Mutations at the interface of a nanobody with a bacterial fatty-acid synthase

The starting design was a nanobody (VHH) that sat against a bacterial fatty-acid synthase using all three CDR loops and part of its framework. All structures and binding outcomes described here were computed, not measured.

Target sequence, possibly a single domain of the enzyme: MDKTNQYRQIVKQVITQYSHLKPSHGNIRLDTIFDEAQDRYGLMQVGWDRGKRVRGNLIYITLSGEKVIVEYDGMDSGITQDLIDNGIPEADIILAFVPQQDSQLSA

Starting nanobody: QLQLVESGGGLVQAGGSMRLSCAASRNDDLAFMGWHRQAPGKQRELVAKILGDSKIYADSVKGRFTISRDNTKNTVYLQMNSLKVEDTAVYYCAAFSLDDFRRYWGQGTQVTVSS

Predicted structure:
């Protein structure tokens, strides 16, 4: 398996791990969207919560030039370490988002 | 609103041990709980997290730090052994709630490792 194809399988495996999370309210699902032709991989929340429509991106990762680009980690899960642990060298991982965001605004 | 409250930080000699605790103020179903740290002049980085049954550690702390979680109290612990001066940082508890699908951060607790 070539390097890029190995990275594809790892990215799908990691996103799939997060897709098994079970929302507490029963009308929301987590959908994986894997586009191998364009190397775009995502996790979406979709459904209804107490009468309100829920739709949003939770994770978005792309591959380009033998690099794995973390476009969005909406759970602030530290997903880079999941990728490293599954075999993607840190040098091949690019973080595209702003790294210093604390919880926004006091609750 | 959900609050995460860290405790257990302080001053410790290199080679020593320290245990951090973090408790959530609500009984939310938390998808994961974990610890991040930020040293002066550096970006916040993952230290350890529990996601389901999986424990994930930064390479810099593997073998020295242990994360655990009390499933009944929404509390996460970080046992830090063999501490090094480079472990000095503010340690932040983090969680993601499945009840409202939001991430939460604690206020942080200072850990200072002296040589």
């Amino acid at each position: 398996m070539d390097k890029t194809n190995q990275y594809r399988q790892i990215v799908k495996q990691v996103i799939t791990q997060y897709s098994h999370l079970k929302p507490s309210h029963g009308n929301i699902r987590l959908d994986t969207i894997f586009d191998e032709a364009q190397d775009r991989y995502g996790l979406m929340q979709v459904g209804w919560d107490r009468g309100k429509r829920v739709r949003g991106n939770l994770i978005y990762i792309t591959l380009s030039g033998e690099k794995v680009i973390v476009e969005y980690d909406g759970m602030d899960s530290g997903i880079t370490q999941d990728l490293i642990d599954n075999g993607i060298p840190e040098a091949d991982i690019i973080l595209a988002f702003v790294p210093q965001q604390d919880s926004q605004l006091s609750a | 609103q959900l609050q995460l409250v860290e405790s257990g930080g302080g001053l410790v000699q290199a080679g020593g041990s320290m245990r951090l605790s973090c408790a959530a103020s609500r009984n939310d179903d938390l998808a994961f709980m974990g610890w991040h740290r930020q040293a002066p002049g550096k970006q916040r980085e993952l230290v350890a997290k529990i996601l389901g049954d999986s424990k994930i550690y930064a390479d810099s702390v593997k073998g020295r730090f242990t994360i655990s979680r009390d499933n009944t109290k929404n509390t996460v612990y970080l046992q830090m052994n063999s501490l090094k001066v480079e472990d000095t940082a503010v340690y932040y508890c983090a969680a993601f709630s499945l009840d409202d699908f939001r991430r939460y951060w604690g206020q942080g607790t200072q850990v200072t490792v002296s040589s």

Residues are numbered sequentially along each chain, not by an antibody scheme. The binder's A31, F32, L51 and F96 covered a largely hydrophobic patch around target Y18, L21 and M75. In CDR3, L98 and D99 followed the target loop from K22 to S24, F101 lay against target P23, L30, Q45 and L58, and R103 paired with target D76. Binder I56, Y57 and D59 gathered around target Q81, while binder K49 and K62 formed salt bridges with target D82 and D85, respectively. Each round mutated the current lead, initially this design, and was compared with it.

1. A31->T in CDR1 sharply decreased predicted affinity. The alanine had rested on target L21, whereas the threonine variant could not be placed reliably on the target. A branched side chain may not have fitted, although no contacts were available to confirm this.

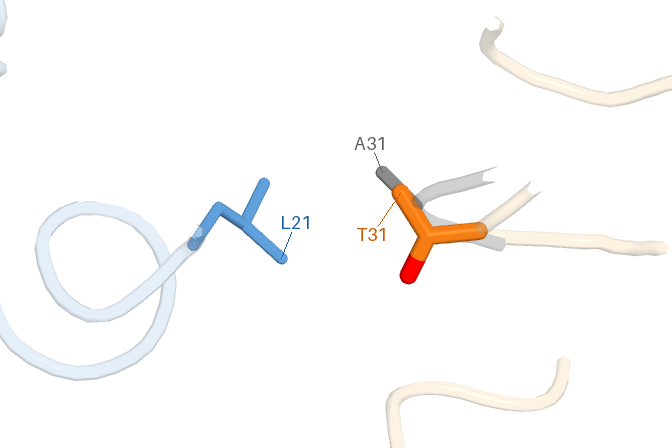
A31->T laid onto the earlier pose near target L21, with the old side chain gray, the new one orange and the target blue. The close-ups each come from a single predicted structure, whose polar contacts are dashed; some don't hold up in repeat predictions, and the text doesn't count them.

2. With A58->V in CDR2, computed binding was essentially unchanged, and the lead stayed. Valine settled against target Q81, which alanine had only grazed, but binder W105 lost its packing against target D76.

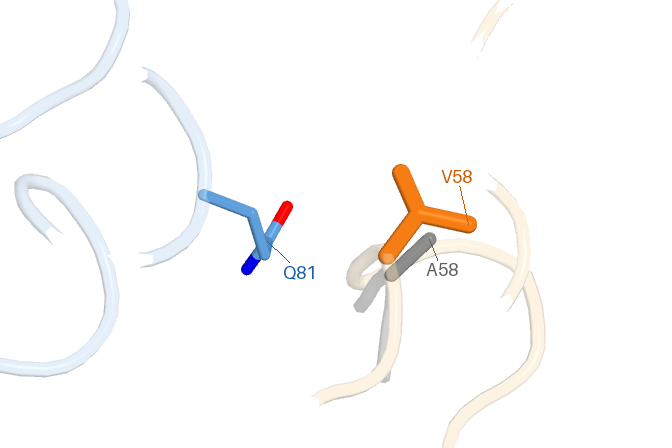
A58->V beside target Q81.

3. A31->Y was predicted to impair binding severely. As with threonine, replacing the small residue against target L21 left no dependable pose, suggesting that there was little room for an aromatic ring.

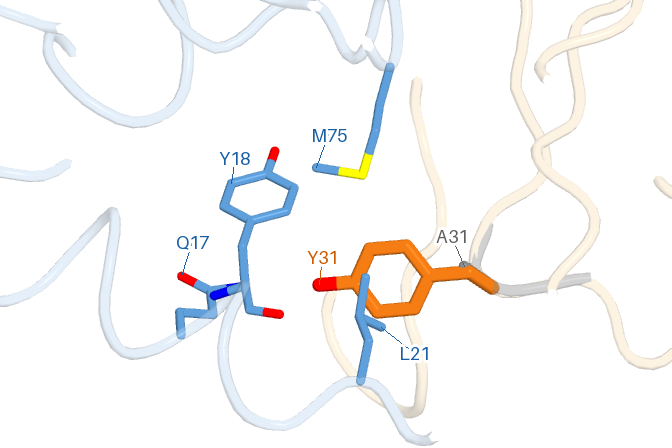
A31->Y laid onto the earlier pose, with target Q17, Y18, L21 and M75.

4. R103->S in CDR3 greatly increased predicted affinity and gave a new lead. Arginine had formed a salt bridge with target D76 and a hydrogen bond to the backbone of target G74. Serine gave up both, but remained against D76 and hydrogen-bonded to it. A short hydroxyl side chain probably satisfied the carboxylate without crowding this target loop.

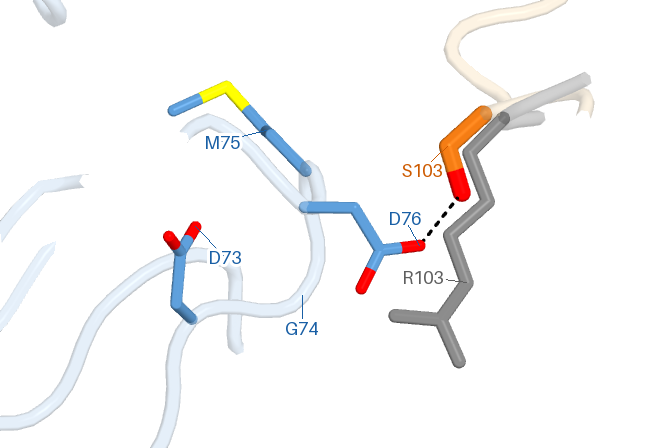
R103->S beside target D73, G74, M75 and D76.

5. Computed binding went down with L98->Y in CDR3. Leucine had touched target K22 while its backbone hydrogen-bonded to that of target S24. Tyrosine instead lay against target L21 and P23 and bonded to the L21 backbone. Binder D99 also lost its hydrogen bond to target S24, so the ring may have disturbed the pairing of the two loops.

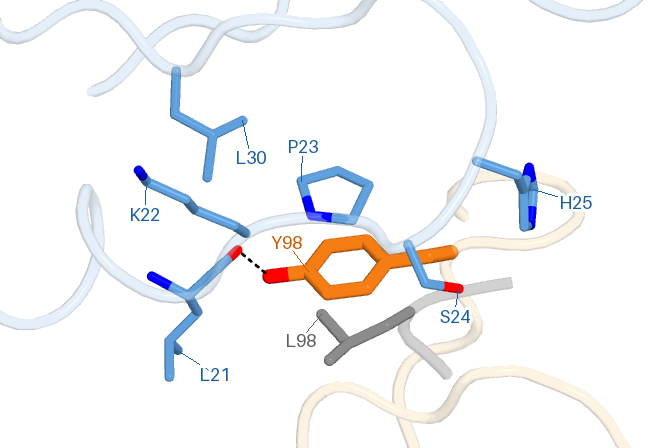
L98->Y with target L21 to H25 and L30.

6. F32->W in CDR1 was predicted to weaken binding. Phenylalanine had covered target M75 and S77; tryptophan covered target D76 and S77 and hydrogen-bonded to the M75 backbone. Hydrogen bonds from binder L98 to target S24 and from binder W105 to target D76 disappeared, suggesting that the larger ring unsettled the wider interface.

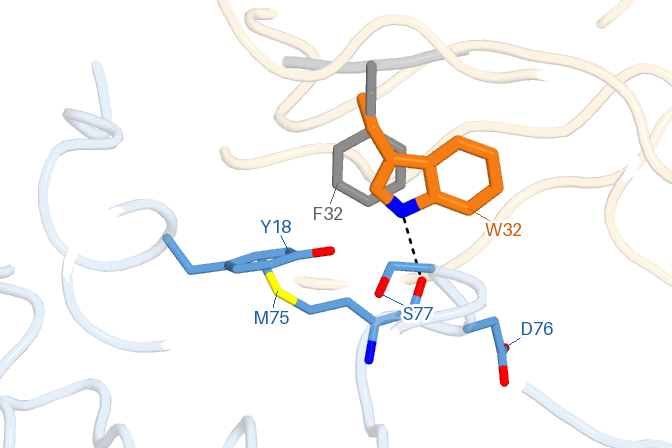
F32->W among target Y18, M75, D76 and S77.

7. F96->W in CDR3 decreased predicted affinity. Tryptophan kept the contact with target M75 and reached target L58, but binder F101 lost its own contact with that leucine. The extra bulk apparently displaced a neighbour.

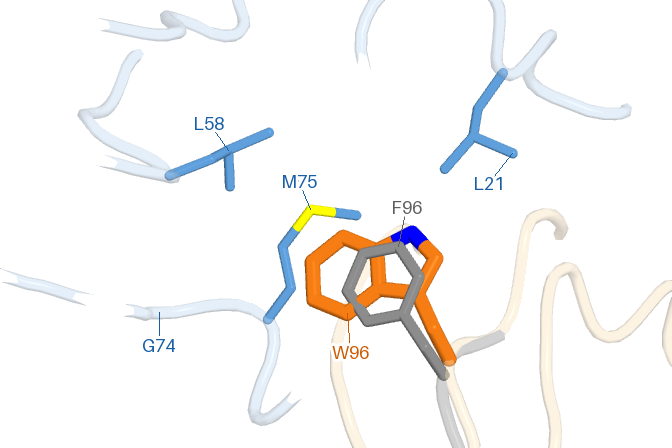
F96->W near target L21, L58, G74 and M75.

8. I56->E in CDR2 was predicted to impair binding. Isoleucine's packing against target Q81 was lost, and the new carboxylate sat close to target D82 and D85. Repulsion from this acidic helix was the likely cause.

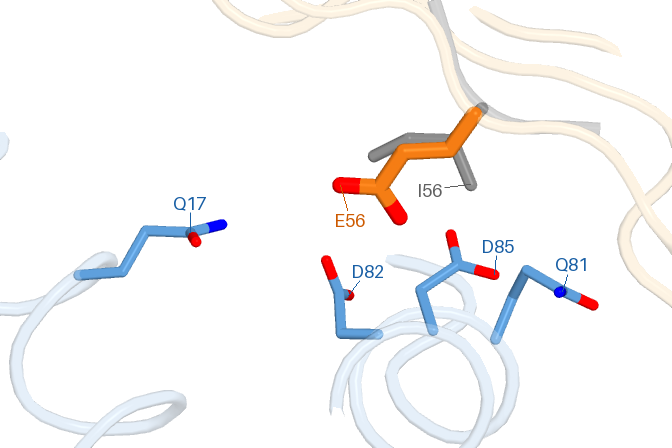
I56->E with target Q81, D82 and D85.

9. D99->N in CDR3 left predicted affinity about the same and was not retained. Both residues hydrogen-bonded to target S24 and, through the backbone, to target H25, so the negative charge seemed dispensable.

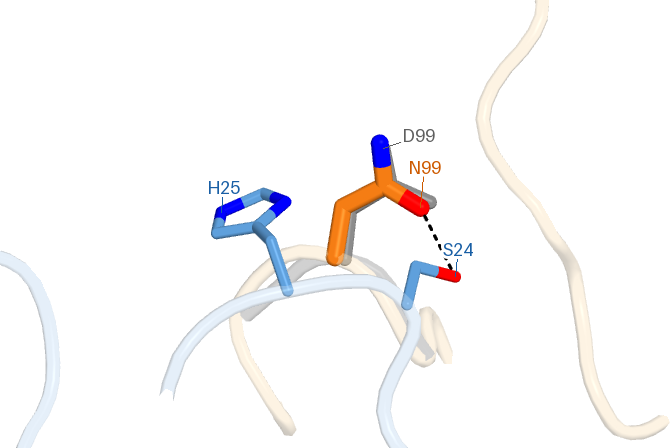
D99->N beside target S24 and H25.

10. L51->F in CDR2 was predicted to strengthen binding and was carried forward. In the current lead, leucine had contacted only target Y18, whereas phenylalanine spanned target Q17, Y18 and L21. Its broad ring presumably buried more of the hydrophobic patch.

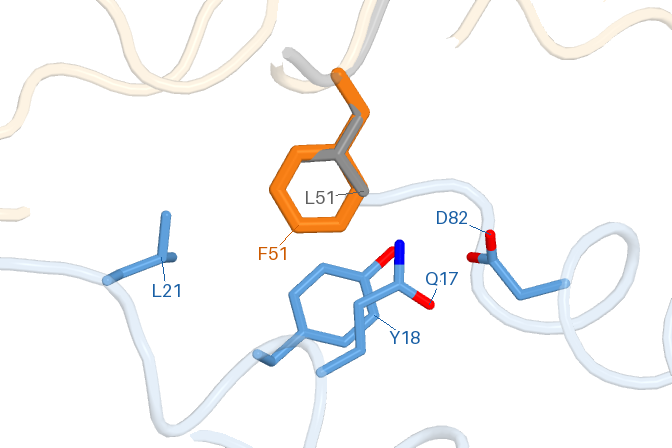
L51->F with target Q17, Y18 and L21.

11. Computed binding held steady with S54->R in CDR2, which was not kept. Serine had made no lasting contact, and arginine merely brushed target Q17, while binder F51 lost its contact there.

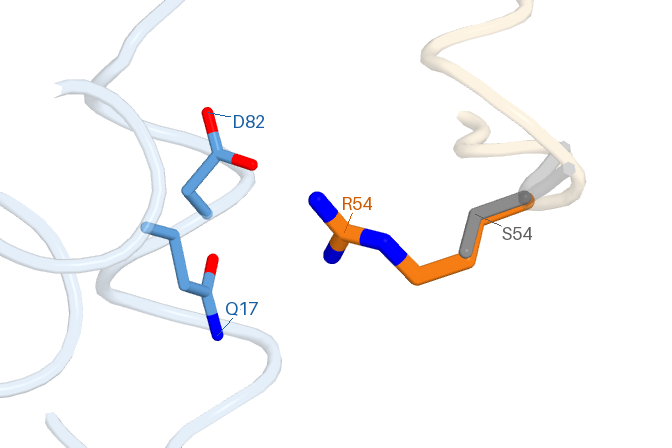
S54->R near target Q17 and D82.

12. S103->R, restoring the starting residue, decreased predicted affinity. Serine's hold on target D76 gave way to a shifted pose, in which arginine hydrogen-bonded to target Y18, touched target G78 and formed a salt bridge with target D82. New framework contacts with target Q81 and D85 apparently did not compensate for losses such as binder F32 leaving target M75 and S77.

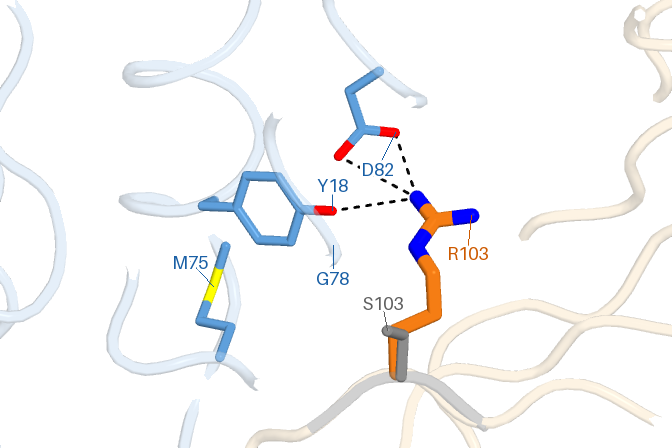
S103->R with the old binder laid onto the new pose, showing target Y18, M75, G78 and D82.

13. Computed binding went up with F101->M in CDR3, and the variant became the current lead. Phenylalanine had contacted target P23, L30 and L58; methionine contacted target P23 and Q45, while binder L98 moved from target L21 to P23. A flexible hydrophobic chain may have let CDR3 settle better, though the contacts alone did not explain the gain.

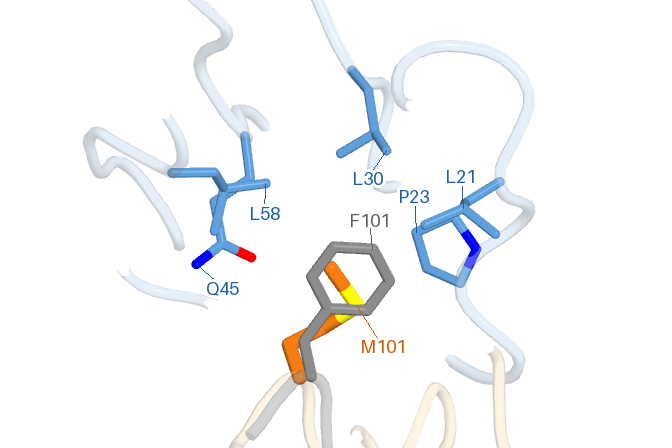
F101->M among target P23, L30, Q45 and L58.

14. A58->T made no appreciable difference to predicted affinity and was set aside. Threonine, like alanine, scarcely reached target Q81. Together with the valine result, this suggested a tolerant position at the edge of the interface.

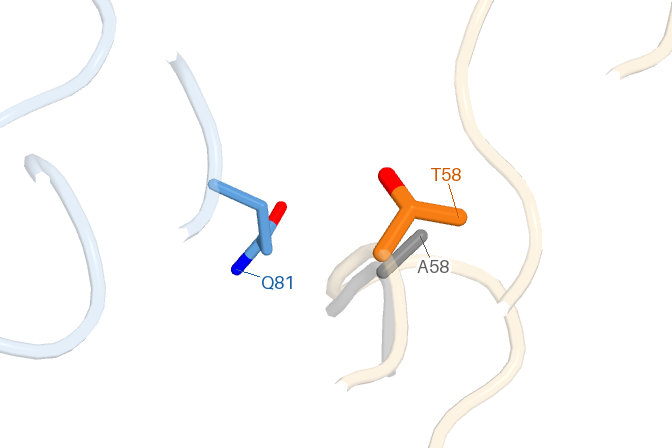
A58->T beside target Q81.

15. F96->I was predicted to weaken binding greatly. Isoleucine touched target Y18 and L21 as well as M75, but the pose shifted, separating binder A31 from target L21 and binder F32 from target M75 and S77. Given the tryptophan result, phenylalanine's particular size and shape seemed to matter more than hydrophobicity alone.

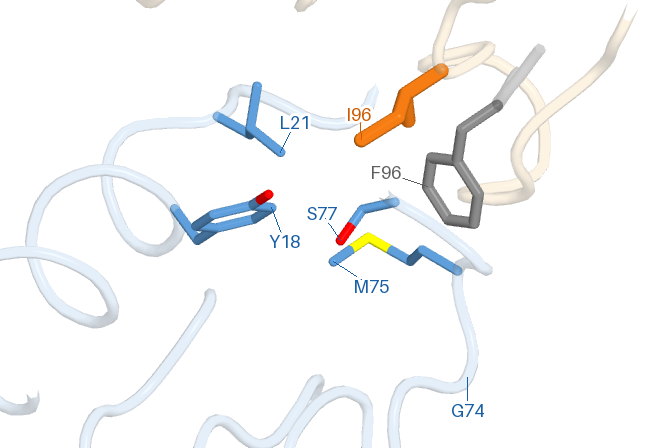
F96->I with target Y18, L21, M75 and S77.

16. Predicted affinity decreased steeply with L98->H. Leucine had lain along target K22 and P23, its backbone bonded to target S24, but the histidine variant yielded no trustworthy pose. As with tyrosine, a ring bearing polar atoms may have suited this loop less than an aliphatic chain.

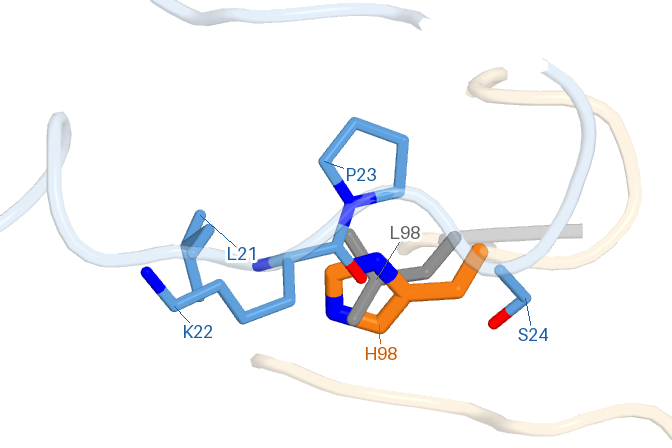
L98->H laid onto the earlier pose, with target L21, K22, P23 and S24.

17. A31->F sent computed binding far down. The ring reached beyond target L21 to Y18 and M75, but binder F51 lost its contacts with target Y18 and L21. The two phenylalanines probably competed for the same surface, consistent with the apparent lack of room for threonine or tyrosine.

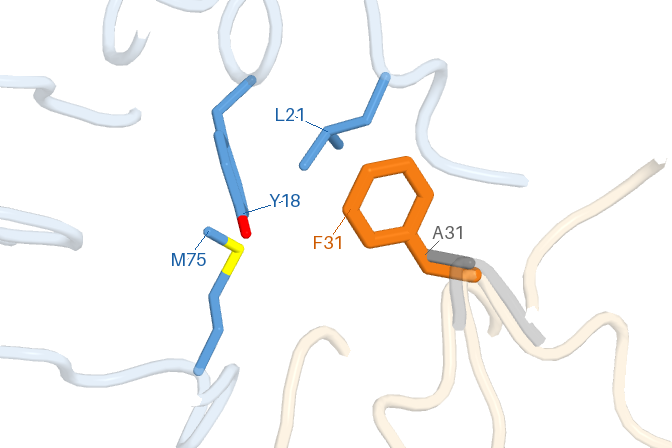
A31->F among target Y18, L21 and M75.

18. S103->R, now in the lead carrying M101, was predicted to impair binding severely. The nanobody adopted a different pose, exchanging serine's hydrogen bond to target D76 for a salt bridge with target D82, along with packing and a backbone hydrogen bond at target S77. Arginine again seemed hard to accommodate beside target D76.

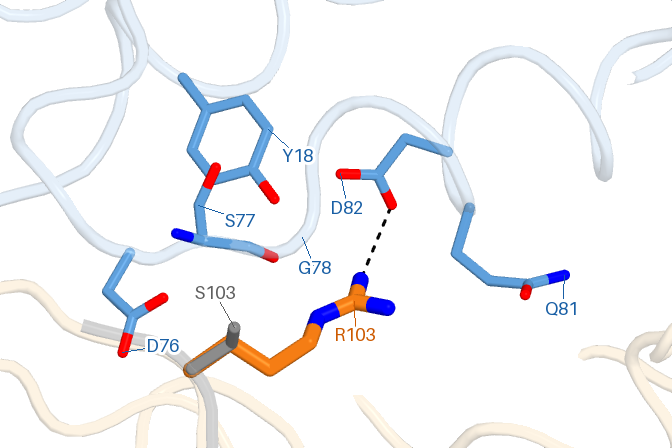
S103->R with the old binder laid onto the new pose, showing target D76, S77 and D82.

The best design overall was R103->S + L51->F + F101->M, which had a confidently modelled interface and a far higher predicted affinity than the start.

Its sequence: QLQLVESGGGLVQAGGSMRLSCAASRNDDLAFMGWHRQAPGKQRELVAKIFGDSKIYADSVKGRFTISRDNTKNTVYLQMNSLKVEDTAVYYCAAFSLDDMRSYWGQGTQVTVSS

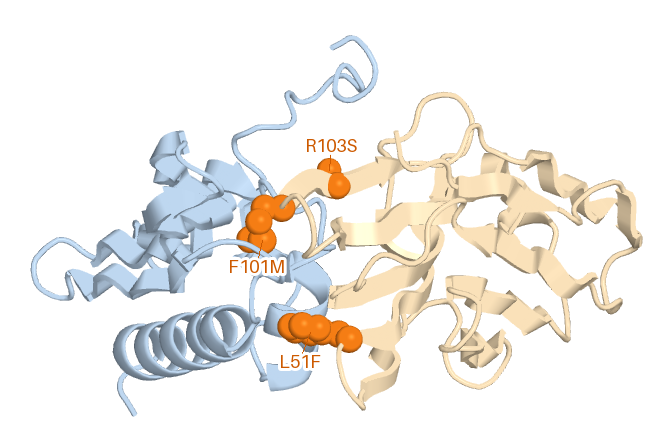
The final complex, with the target pale blue, the binder pale orange and the side chains that differ from the start as orange spheres.

The predictions favoured a binder that fitted the hydrophobic patch at target Y18, L21 and M75 closely, with phenylalanines at binder positions 32, 51 and 96 and a small alanine at 31. In CDR3 they favoured a short hydrogen-bonding serine at 103 facing target D76, leucine at 98 with its backbone paired to target S24, and flexible methionine at 101 against target P23 and Q45. Binder K49 and K62 complemented target D82 and D85, although neither lysine was varied. Binder positions 54, 58 and 99 were indifferent to the mutations tried.

The predictions disfavoured extra bulk at binder positions 31, 32 and 96, isoleucine at 96, polar rings at 98, negative charge at 56 and arginine at 103. A side chain that gained contacts of its own tended to lower predicted affinity when it displaced its neighbours or moved the whole nanobody.